Engineer: The target is an RNA-binding S4 domain-containing protein from Bacteria candidate phyla, possibly just one domain of it: MRVDQFLRKTLLLKQRAVAKILCDKQYVKINGHYTKPSKHVGIGDIIEIETAKGIKQYKVLMIPSGNVRKGDHEFYYEEVV

The starting antibody Fv, numbered sequentially along each chain, is: VH: QVQLVQSGAEVKKPGSSVKVSCKASGDSFSKREISWVRQAPGQGLEWMGGIIVKLGETNYAPKFQDTVTITADKSTNTVYMEMRSLRSEDTAVYYCASERFPKLLSNYKVPWGQGTLVTVSS VL: QSALTQPASVSGSPGQSITISCTGTSSDDHLLYTVSWYQQHPGKAPKLMIFDVSRRASGVSNRFSGSKSGNTASLTISGLQVEDEADYYCSSTIGSTRDKVFGGGTKLTVL

This is the structural model for those sequences.
């Protein structure tokens, strides 16, 4: 699954934040390396995202087969503190 | 604190089935992935499969895909592992283990059940 | 055959440090991203010591540490004690399927 699809399907980012990444063609940071949002992610990857509360890192736990229900996000990713 | 209590030891004949239970006490049963791991006498740990309770999603090692079924009963906080077509080499201690989501809690642990000895002999 | 290879045995004296290796043997380049380490005493269920490569589980002594470099994960036990004598297993999650795998185990003897 592409990282941009992962961010959208898991609701990791609000839709406006995902749309900004895609519209601005911003690179995302995966395992310490900037890549295109079209790059595929796997279990164990660390995605780094700039949020309103600062830079945050998320570990991919599971790849969704479809849209993730509200409240189920913790099965798919977790914040690295 | 979560504790996992498994059903008692079983003696089975080749070709039969066994169903082992794993009852979880404590909170957050739905947020758990319950894995089944076996250990034959004198051997290492072998992952068989697991279930994410809230999602009902199962996952099986290829070796066990055709003979093992893992189910959950949320009303009793119990997970079951059924193994069919038993052979003598299936003699082992069968463990359940519970991972919680998320892992970032300062008190993260993986509770294991006490193990269930299944002996398959003619 | 396991995708994770461990030495069959290691030994050390009380007070020493020892390292147990866990080497990936599959083509899965994500294999060591999610390594856990379990301790098992005879007749007991395994106990989680380390998860996510280097994080200690609750109640685990800081004498236990985990790391990885290249295709090898390592468990290091410093200040070795007699009660550390046990079997140790590495485990990981296969990135494409979420299947779990265990290494073959390492018997630690404290002399």
């Amino acid at each position: 699954m592409r990282v941009d699809q992962f961010l959208r399907k898991t609701l990791l980012l609000k839709q406006r934040a995902v749309a900004k990444i895609l519209c601005d063609k911003q690179y995302v940071k995966i395992n310490g390396h900037y890549t295109k949002p079209s790059k595929h992610v796997g279990i164990g990857d660390i995605i780094e995202i700039e949020t309103a509360k600062g830079i945050k890192q998320y570990k991919v736990l599971m790849i969704p087969s479809g849209n993730v229900r509200k409240g189920d996000h913790e099965f798919y990713y977790e914040e690295v503190v | 604190q979560v504790q996992l209590v498994q059903s008692g030891a079983e003696v089975k004949k080749p070709g039969s089935s066994v169903k082992v239970s794993c009852k979880a006490s404590g909170d957050s049963f739905s947020k758990r992935e319950i894995s089944w791991v076996r250990q034959a006498p004198g051997q290492g740990l072998e992952w068989m499969g697991g279930i994410i309770v809230k999602l009902g999603e199962t996952n099986y090692a290829p070796k066990f895909q055709d003979t093992v079924t893992i189910t959950a009963d949320k009303s009793t906080n119990t997970v079951y592992m059924e193994m069919r077509s038993l052979r003598s080499e299936d003699t082992a201690v069968y463990y359940c283990a519970s991972e919680r989501f998320p892992k970032l809690l300062s008190n993260y642990k993986v509770p294991w059940g006490q193990g269930t000895l299944v002996t398959v002999s003619s | 055959q396991s995708a994770l290879t461990q030495p069959a045995s290691v030994s050390g004296s009380p007070g020493q440090s020892i390292t147990i290796s866990c080497t990936g043997t599959s083509s899965d380049d994500h294999l060591l991203y999610t390594v856990s380490w379990y301790q098992q005493h005879p007749g007991k269920a395994p106990k989680l010591m380390i998860f996510d490569v280097s994080r200690r589980a609750s109640g685990v002594s800081n004498r236990f540490s985990g790391s990885k470099s290249g295709n090898t994960a390592s468990l290091t036990i410093s200040g070795l004690q007699v009660e550390d004598e046990a079997d140790y297993y590495c485990s990981s999650t296969i990135g494409s399927t979420r299947d779990k795998v265990f290494g073959g185990g390492t018997k630690l003897t404290v002399l």

Analyst: Every structure and outcome here is computed by a predictive model, not measured.

Engineer: What happens with light-chain Asp52Asn and Arg98Leu? Asp52 forms a salt bridge with target Lys59, though it also sits near the target's acidic Glu78. Arg98 rests against target Ile43 and Met62.

Analyst: The mutant ranks lower than the starting design, which remains the template. It has no reliable placement on the target. Both edits remove a charge, and losing the Lys59 salt bridge is one plausible cause.

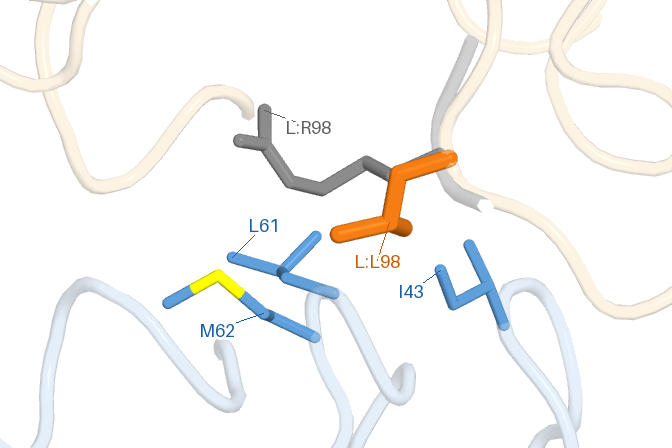
Light-chain Arg98Leu, overlaid on the earlier pose near target Ile43, Leu61 and Met62, with the old side chain gray, the new one orange and target residues blue. In every panel, a dashed line is a polar contact in that particular model; the text follows the consensus of the predictions, so the two can differ.

Engineer: And heavy-chain Glu57Arg with light-chain Ser96Asp? Glu57 grazes target Met62 and Tyr76, while Ser96 makes no lasting contact.

Analyst: This ranks higher, and both edits enter the template. Arg57 lies against Met62, and Asp96 meets target Ile63 through packing and a hydrogen bond between backbones. Light-chain Arg98 gives up Ile43 and bonds to target Leu61's backbone. The pair probably grips this target loop more closely, though neither edit is tested alone.

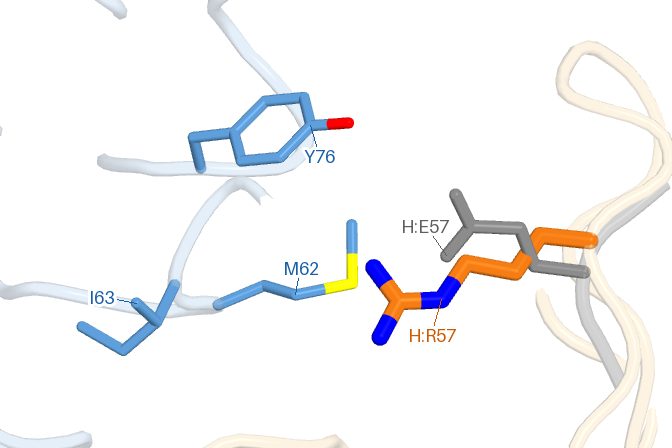
Heavy-chain Glu57Arg beside target Met62, Ile63 and Tyr76.

Engineer: Next is heavy-chain Lys103Thr with light-chain Asp52Tyr. Lys103 leans on target Glu78, and Asp52 still pairs with target Lys59.

Analyst: It ranks far lower, and the model cannot settle on a pose. Tyrosine is bulky and cannot supply the salt bridge, which may explain it, but Thr103 could contribute.

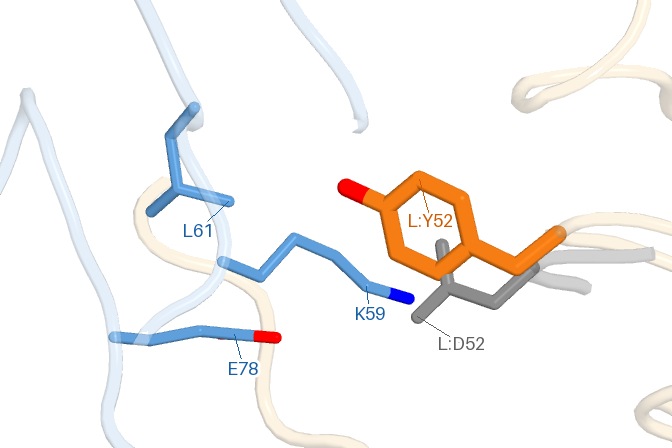
Light-chain Asp52Tyr near target Lys59, Leu61 and Glu78.

Engineer: How about heavy-chain Leu55Tyr and Phe101Lys, plus light-chain Thr97Ile? On the target, Leu55 contacts Asp72 and Phe75, Phe101 contacts Leu61, Glu74 and Phe75, and Thr97 brushes Ile43.

Analyst: The mutant ranks far below the template, with its position uncertain. Adding bulk and charge around Phe75 probably disrupts a hydrophobic cluster.

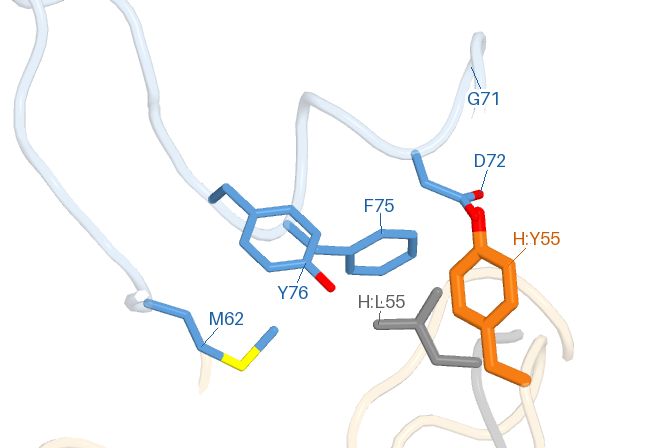
Heavy-chain Leu55Tyr, overlaid on the earlier pose near target Asp72, Phe75 and Tyr76.

Engineer: What of heavy-chain Lys54Arg and Leu104Asn? Lys54 hydrogen-bonds to target Gly71's backbone, pairs with Asp72 and lies against Phe75. Leu104 only skims target Glu78.

Analyst: They rank far lower, and no dependable pose emerges. Arginine keeps the charge, but its broad tip may not fit where lysine does. The loss of leucine could also matter.

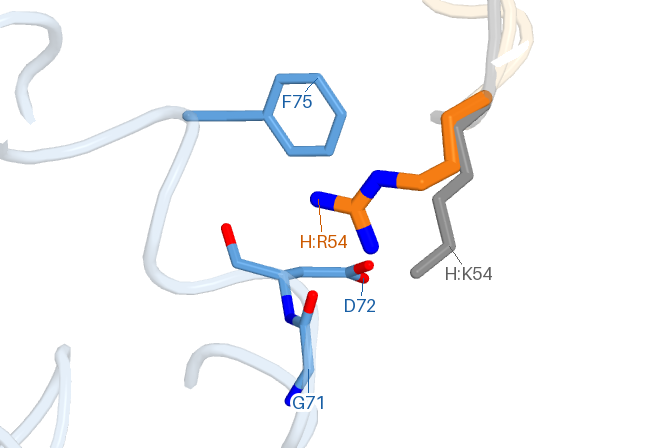
Heavy-chain Lys54Arg, overlaid on the earlier pose beside target Gly71, Asp72 and Phe75.

Engineer: Consider light-chain His30Tyr and Tyr33Thr. His30 sits against target Gly42 and Asp45, hydrogen-bonding to the latter, and Tyr33 covers target Gly44.

Analyst: That pair ranks lower. Tyr30 contacts target Val41 and Gly42, and Thr33 bonds to target Ile43's backbone. These contacts apparently do not make up for the lost Asp45 bond and the ring over Gly44.

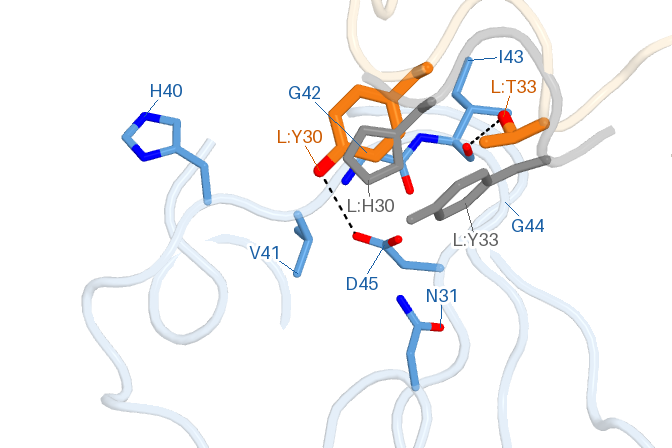
Light-chain His30Tyr and Tyr33Thr along target Val41, Gly42, Ile43, Gly44 and Asp45.

Engineer: Suppose heavy-chain Lys31Asn accompanies Leu55Tyr. Lys31 rests on target Glu74, and Leu55 on target Asp72 and Phe75.

Analyst: The result ranks far lower, with no trustworthy placement. Both mutants carrying Tyr55 fare this way, suggesting that the ring is too large, although removing a positive charge beside Glu74 may also hurt.

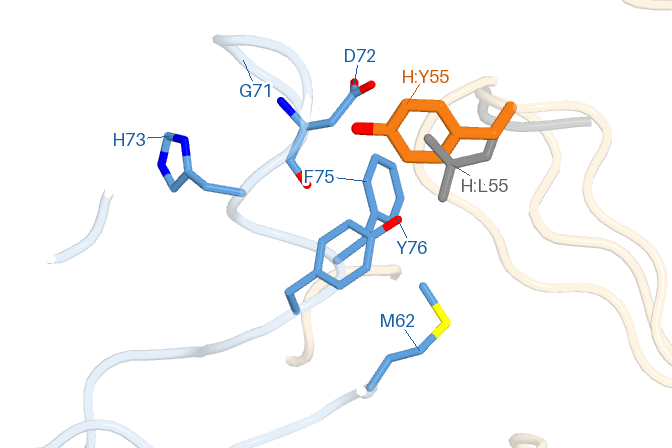
Heavy-chain Leu55Tyr, overlaid on the earlier pose among target Gly71, Asp72, His73 and Phe75.

Engineer: What about heavy-chain Leu104Tyr with light-chain Asp52Phe and Asp96Glu? Their present target partners are, respectively, Glu78 at a light touch, Lys59 and Ile63.

Analyst: This mutant ranks far lower and has no clear pose. Phe52 cannot pair with the lysine, a recurring suspect, but the effects of the larger Tyr104 and Glu96 cannot be separated from it.

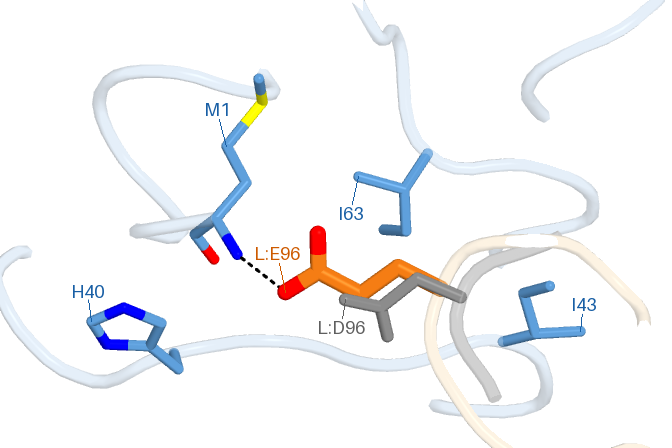
Light-chain Asp96Glu near target Ile43 and Ile63.

Engineer: And light-chain His30Tyr with Thr97Val? His30 holds target Gly42 and Asp45, while Thr97 just reaches target Ile43.

Analyst: It ranks below the template. Tyr30 only grazes Ile43 and Asp45, Val97 brushes Ile43 and target Met62, and heavy-chain Lys31 leaves target Glu74. Both Tyr30 mutants lose the Asp45 hydrogen bond, so histidine's compact polar ring seems better suited.

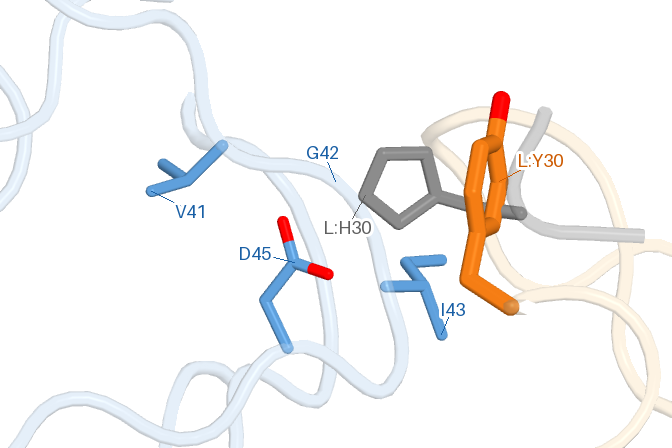
Light-chain His30Tyr beside target Gly42, Ile43 and Asp45.

Engineer: Take heavy-chain Ile52Leu and Leu104Met with light-chain Asp52Ile. Heavy-chain Ile52 nestles against target Met62 and Phe75, Leu104 skims target Glu78, and light-chain Asp52 pairs with target Lys59.

Analyst: Together they rank far lower, leaving the pose unresolved. The heavy-chain edits are conservative, though shape can matter in tight packing. Losing the aspartate's charge fits the poor showing of every mutant that replaces it.

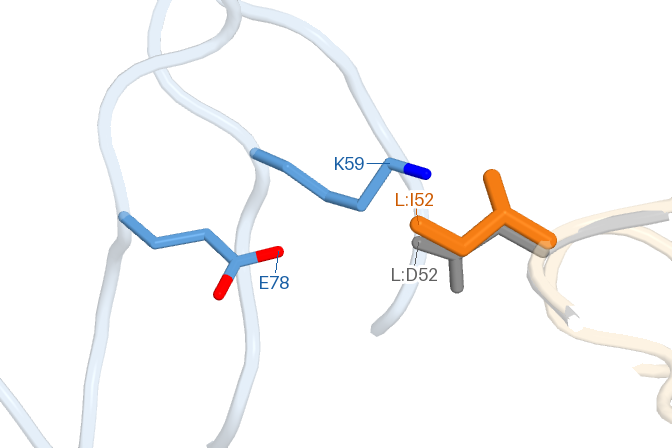
Light-chain Asp52Ile, overlaid on the earlier pose near target Lys59 and Glu78.

Engineer: How do heavy-chain Pro102Ile and light-chain Arg98Phe fare? Pro102 lightly touches target Glu74 and Glu78. Arg98 bonds to target Leu61's backbone and lies on Met62.

Analyst: They rank far lower, without a reliable placement. Phenylalanine's side chain cannot donate that hydrogen bond, and removing proline may loosen the heavy-chain CDR3 loop.

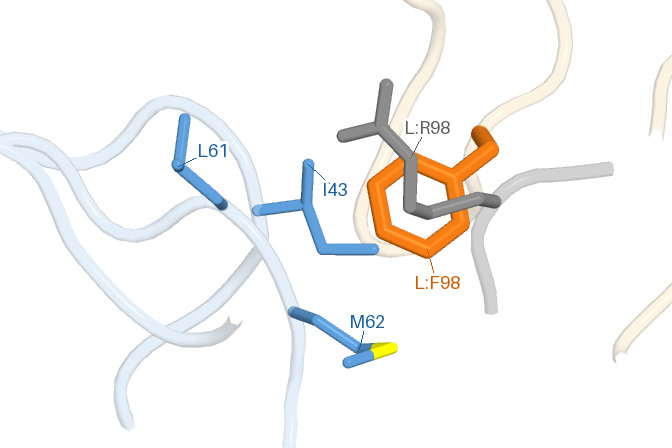
Light-chain Arg98Phe near target Ile43, Leu61 and Met62.

Engineer: What follows from heavy-chain Ile34Thr, Lys103Ile and Val110Ile? Only Lys103 has a steady target contact, with Glu78.

Analyst: The mutant ranks higher and becomes the template. Ile103 and neighboring Leu104 both make backbone hydrogen bonds to Glu78. Leu104 now packs against target Lys59, and heavy-chain Pro102 against Glu78. Isoleucine favors an extended backbone, which may help the loop align with this target strand. Thr34 and Ile110 stay off the target but could help indirectly.

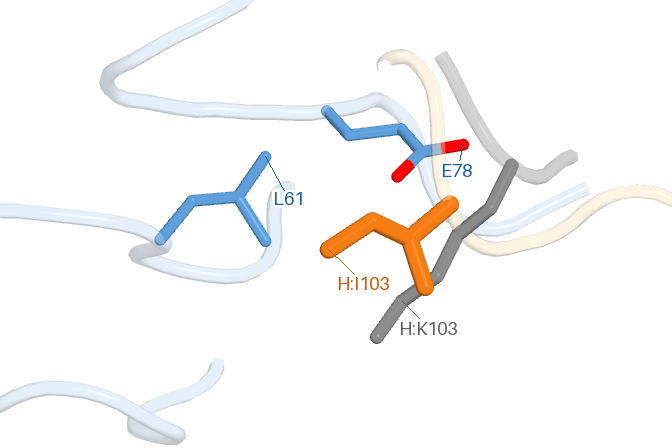
Heavy-chain Lys103Ile beside target Leu61 and Glu78.

Engineer: From there, what about heavy-chain Pro102Arg and Leu104Asn with light-chain Tyr33Leu? Pro102 contacts target Glu78. Leu104 lies against target Lys59, Glu78 and Val80, with its backbone bond to Glu78. Tyr33 covers target Gly44.

Analyst: This ranks lower. Arg102 hardly reaches Glu78, and Leu33 keeps the Gly44 contact. Asn104 adds hydrogen bonds to Glu78 and target Glu79 but gives up Lys59 and Val80. Elsewhere, heavy-chain Lys54 and Leu55 lose target Gly71 and Tyr76, respectively, and light-chain Asp96 loses its bond to target Ile63. The new polar contacts seem insufficient compensation.

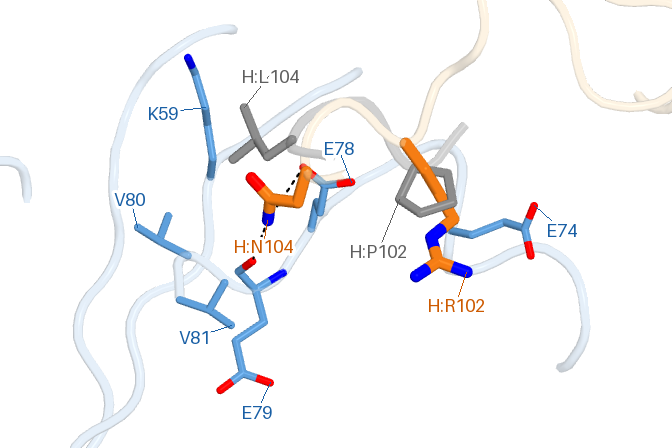
Heavy-chain Leu104Asn and Pro102Arg near target Lys59, Glu78, Glu79 and Val80.

Engineer: And just heavy-chain Pro102Arg and Leu104Asn, replacing the same contacts around target Glu78?

Analyst: The pair also ranks lower, so the drop does not require the light-chain edit. Both new residues touch Glu78, and Asn104 keeps its backbone bond, but the same contacts disappear elsewhere. The loop's stiffness, its nonpolar packing, or both probably matter.

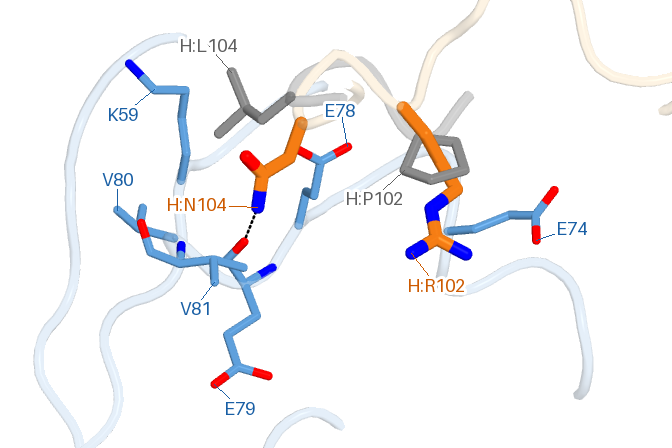
Heavy-chain Leu104Asn and Pro102Arg with target Lys59, Glu74, Glu78 and Val80.

Engineer: What about heavy-chain Phe101Leu and Pro102Arg with light-chain Asp99Gly? Phe101 spans target Leu61, Glu74 and Phe75, Pro102 meets target Glu78, and Asp99 has no stable contact.

Analyst: It ranks lower than the template. Arg102 gains a salt bridge with Glu74, but Leu101 retains only Phe75, and Gly99 stays off the target. As in the other Arg102 mutants, the contacts with target Gly71 and Tyr76 vanish, hinting that proline helps position the wider interface.

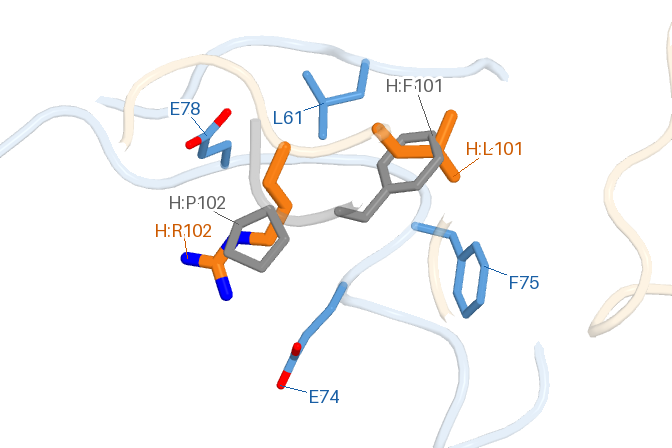
Heavy-chain Phe101Leu and Pro102Arg near target Leu61, Glu74, Phe75 and Glu78.

Engineer: Which design comes out best overall?

Analyst: The template carrying heavy-chain Ile34Thr, Glu57Arg, Lys103Ile and Val110Ile with light-chain Ser96Asp. It ranks far higher than the start, and its predicted interface is moderately confident. Its sequence is: VH: QVQLVQSGAEVKKPGSSVKVSCKASGDSFSKRETSWVRQAPGQGLEWMGGIIVKLGRTNYAPKFQDTVTITADKSTNTVYMEMRSLRSEDTAVYYCASERFPILLSNYKIPWGQGTLVTVSS VL: QSALTQPASVSGSPGQSITISCTGTSSDDHLLYTVSWYQQHPGKAPKLMIFDVSRRASGVSNRFSGSKSGNTASLTISGLQVEDEADYYCSSTIGDTRDKVFGGGTKLTVL

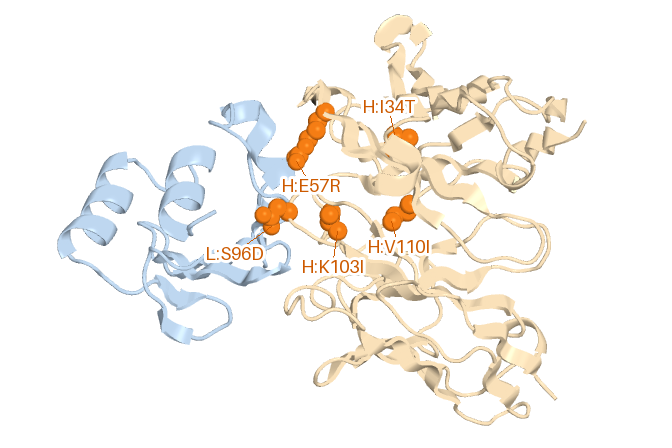
The whole final complex, with the target pale blue, the binder pale orange and side chains that differ from the start as orange spheres.

Engineer: So what does this target want from a binder?

Analyst: The predictions favor hydrophobic packing around target Phe75 by heavy-chain Ile52, Leu55 and Phe101, flanked by heavy-chain Lys31 and Lys54 pairing with target Glu74 and Asp72. Along target Glu78, they favor heavy-chain proline at 102 and nonpolar residues at 103 and 104 that hydrogen-bond through their backbones.

They also favor an acid at light-chain 52 for target Lys59, light-chain His30 for target Asp45, and light-chain Tyr33 over target Gly44. The target's Leu61 to Ile63 loop is held by heavy-chain Arg57 and light-chain Asp96 and Arg98.

With the caveat that every mutant combines edits, the predictions argue against neutralizing light-chain Asp52 or Arg98, placing tyrosine at light-chain 30 or heavy-chain 55, and trading the heavy-chain CDR3 loop's proline and nonpolar packing for extra polar contacts.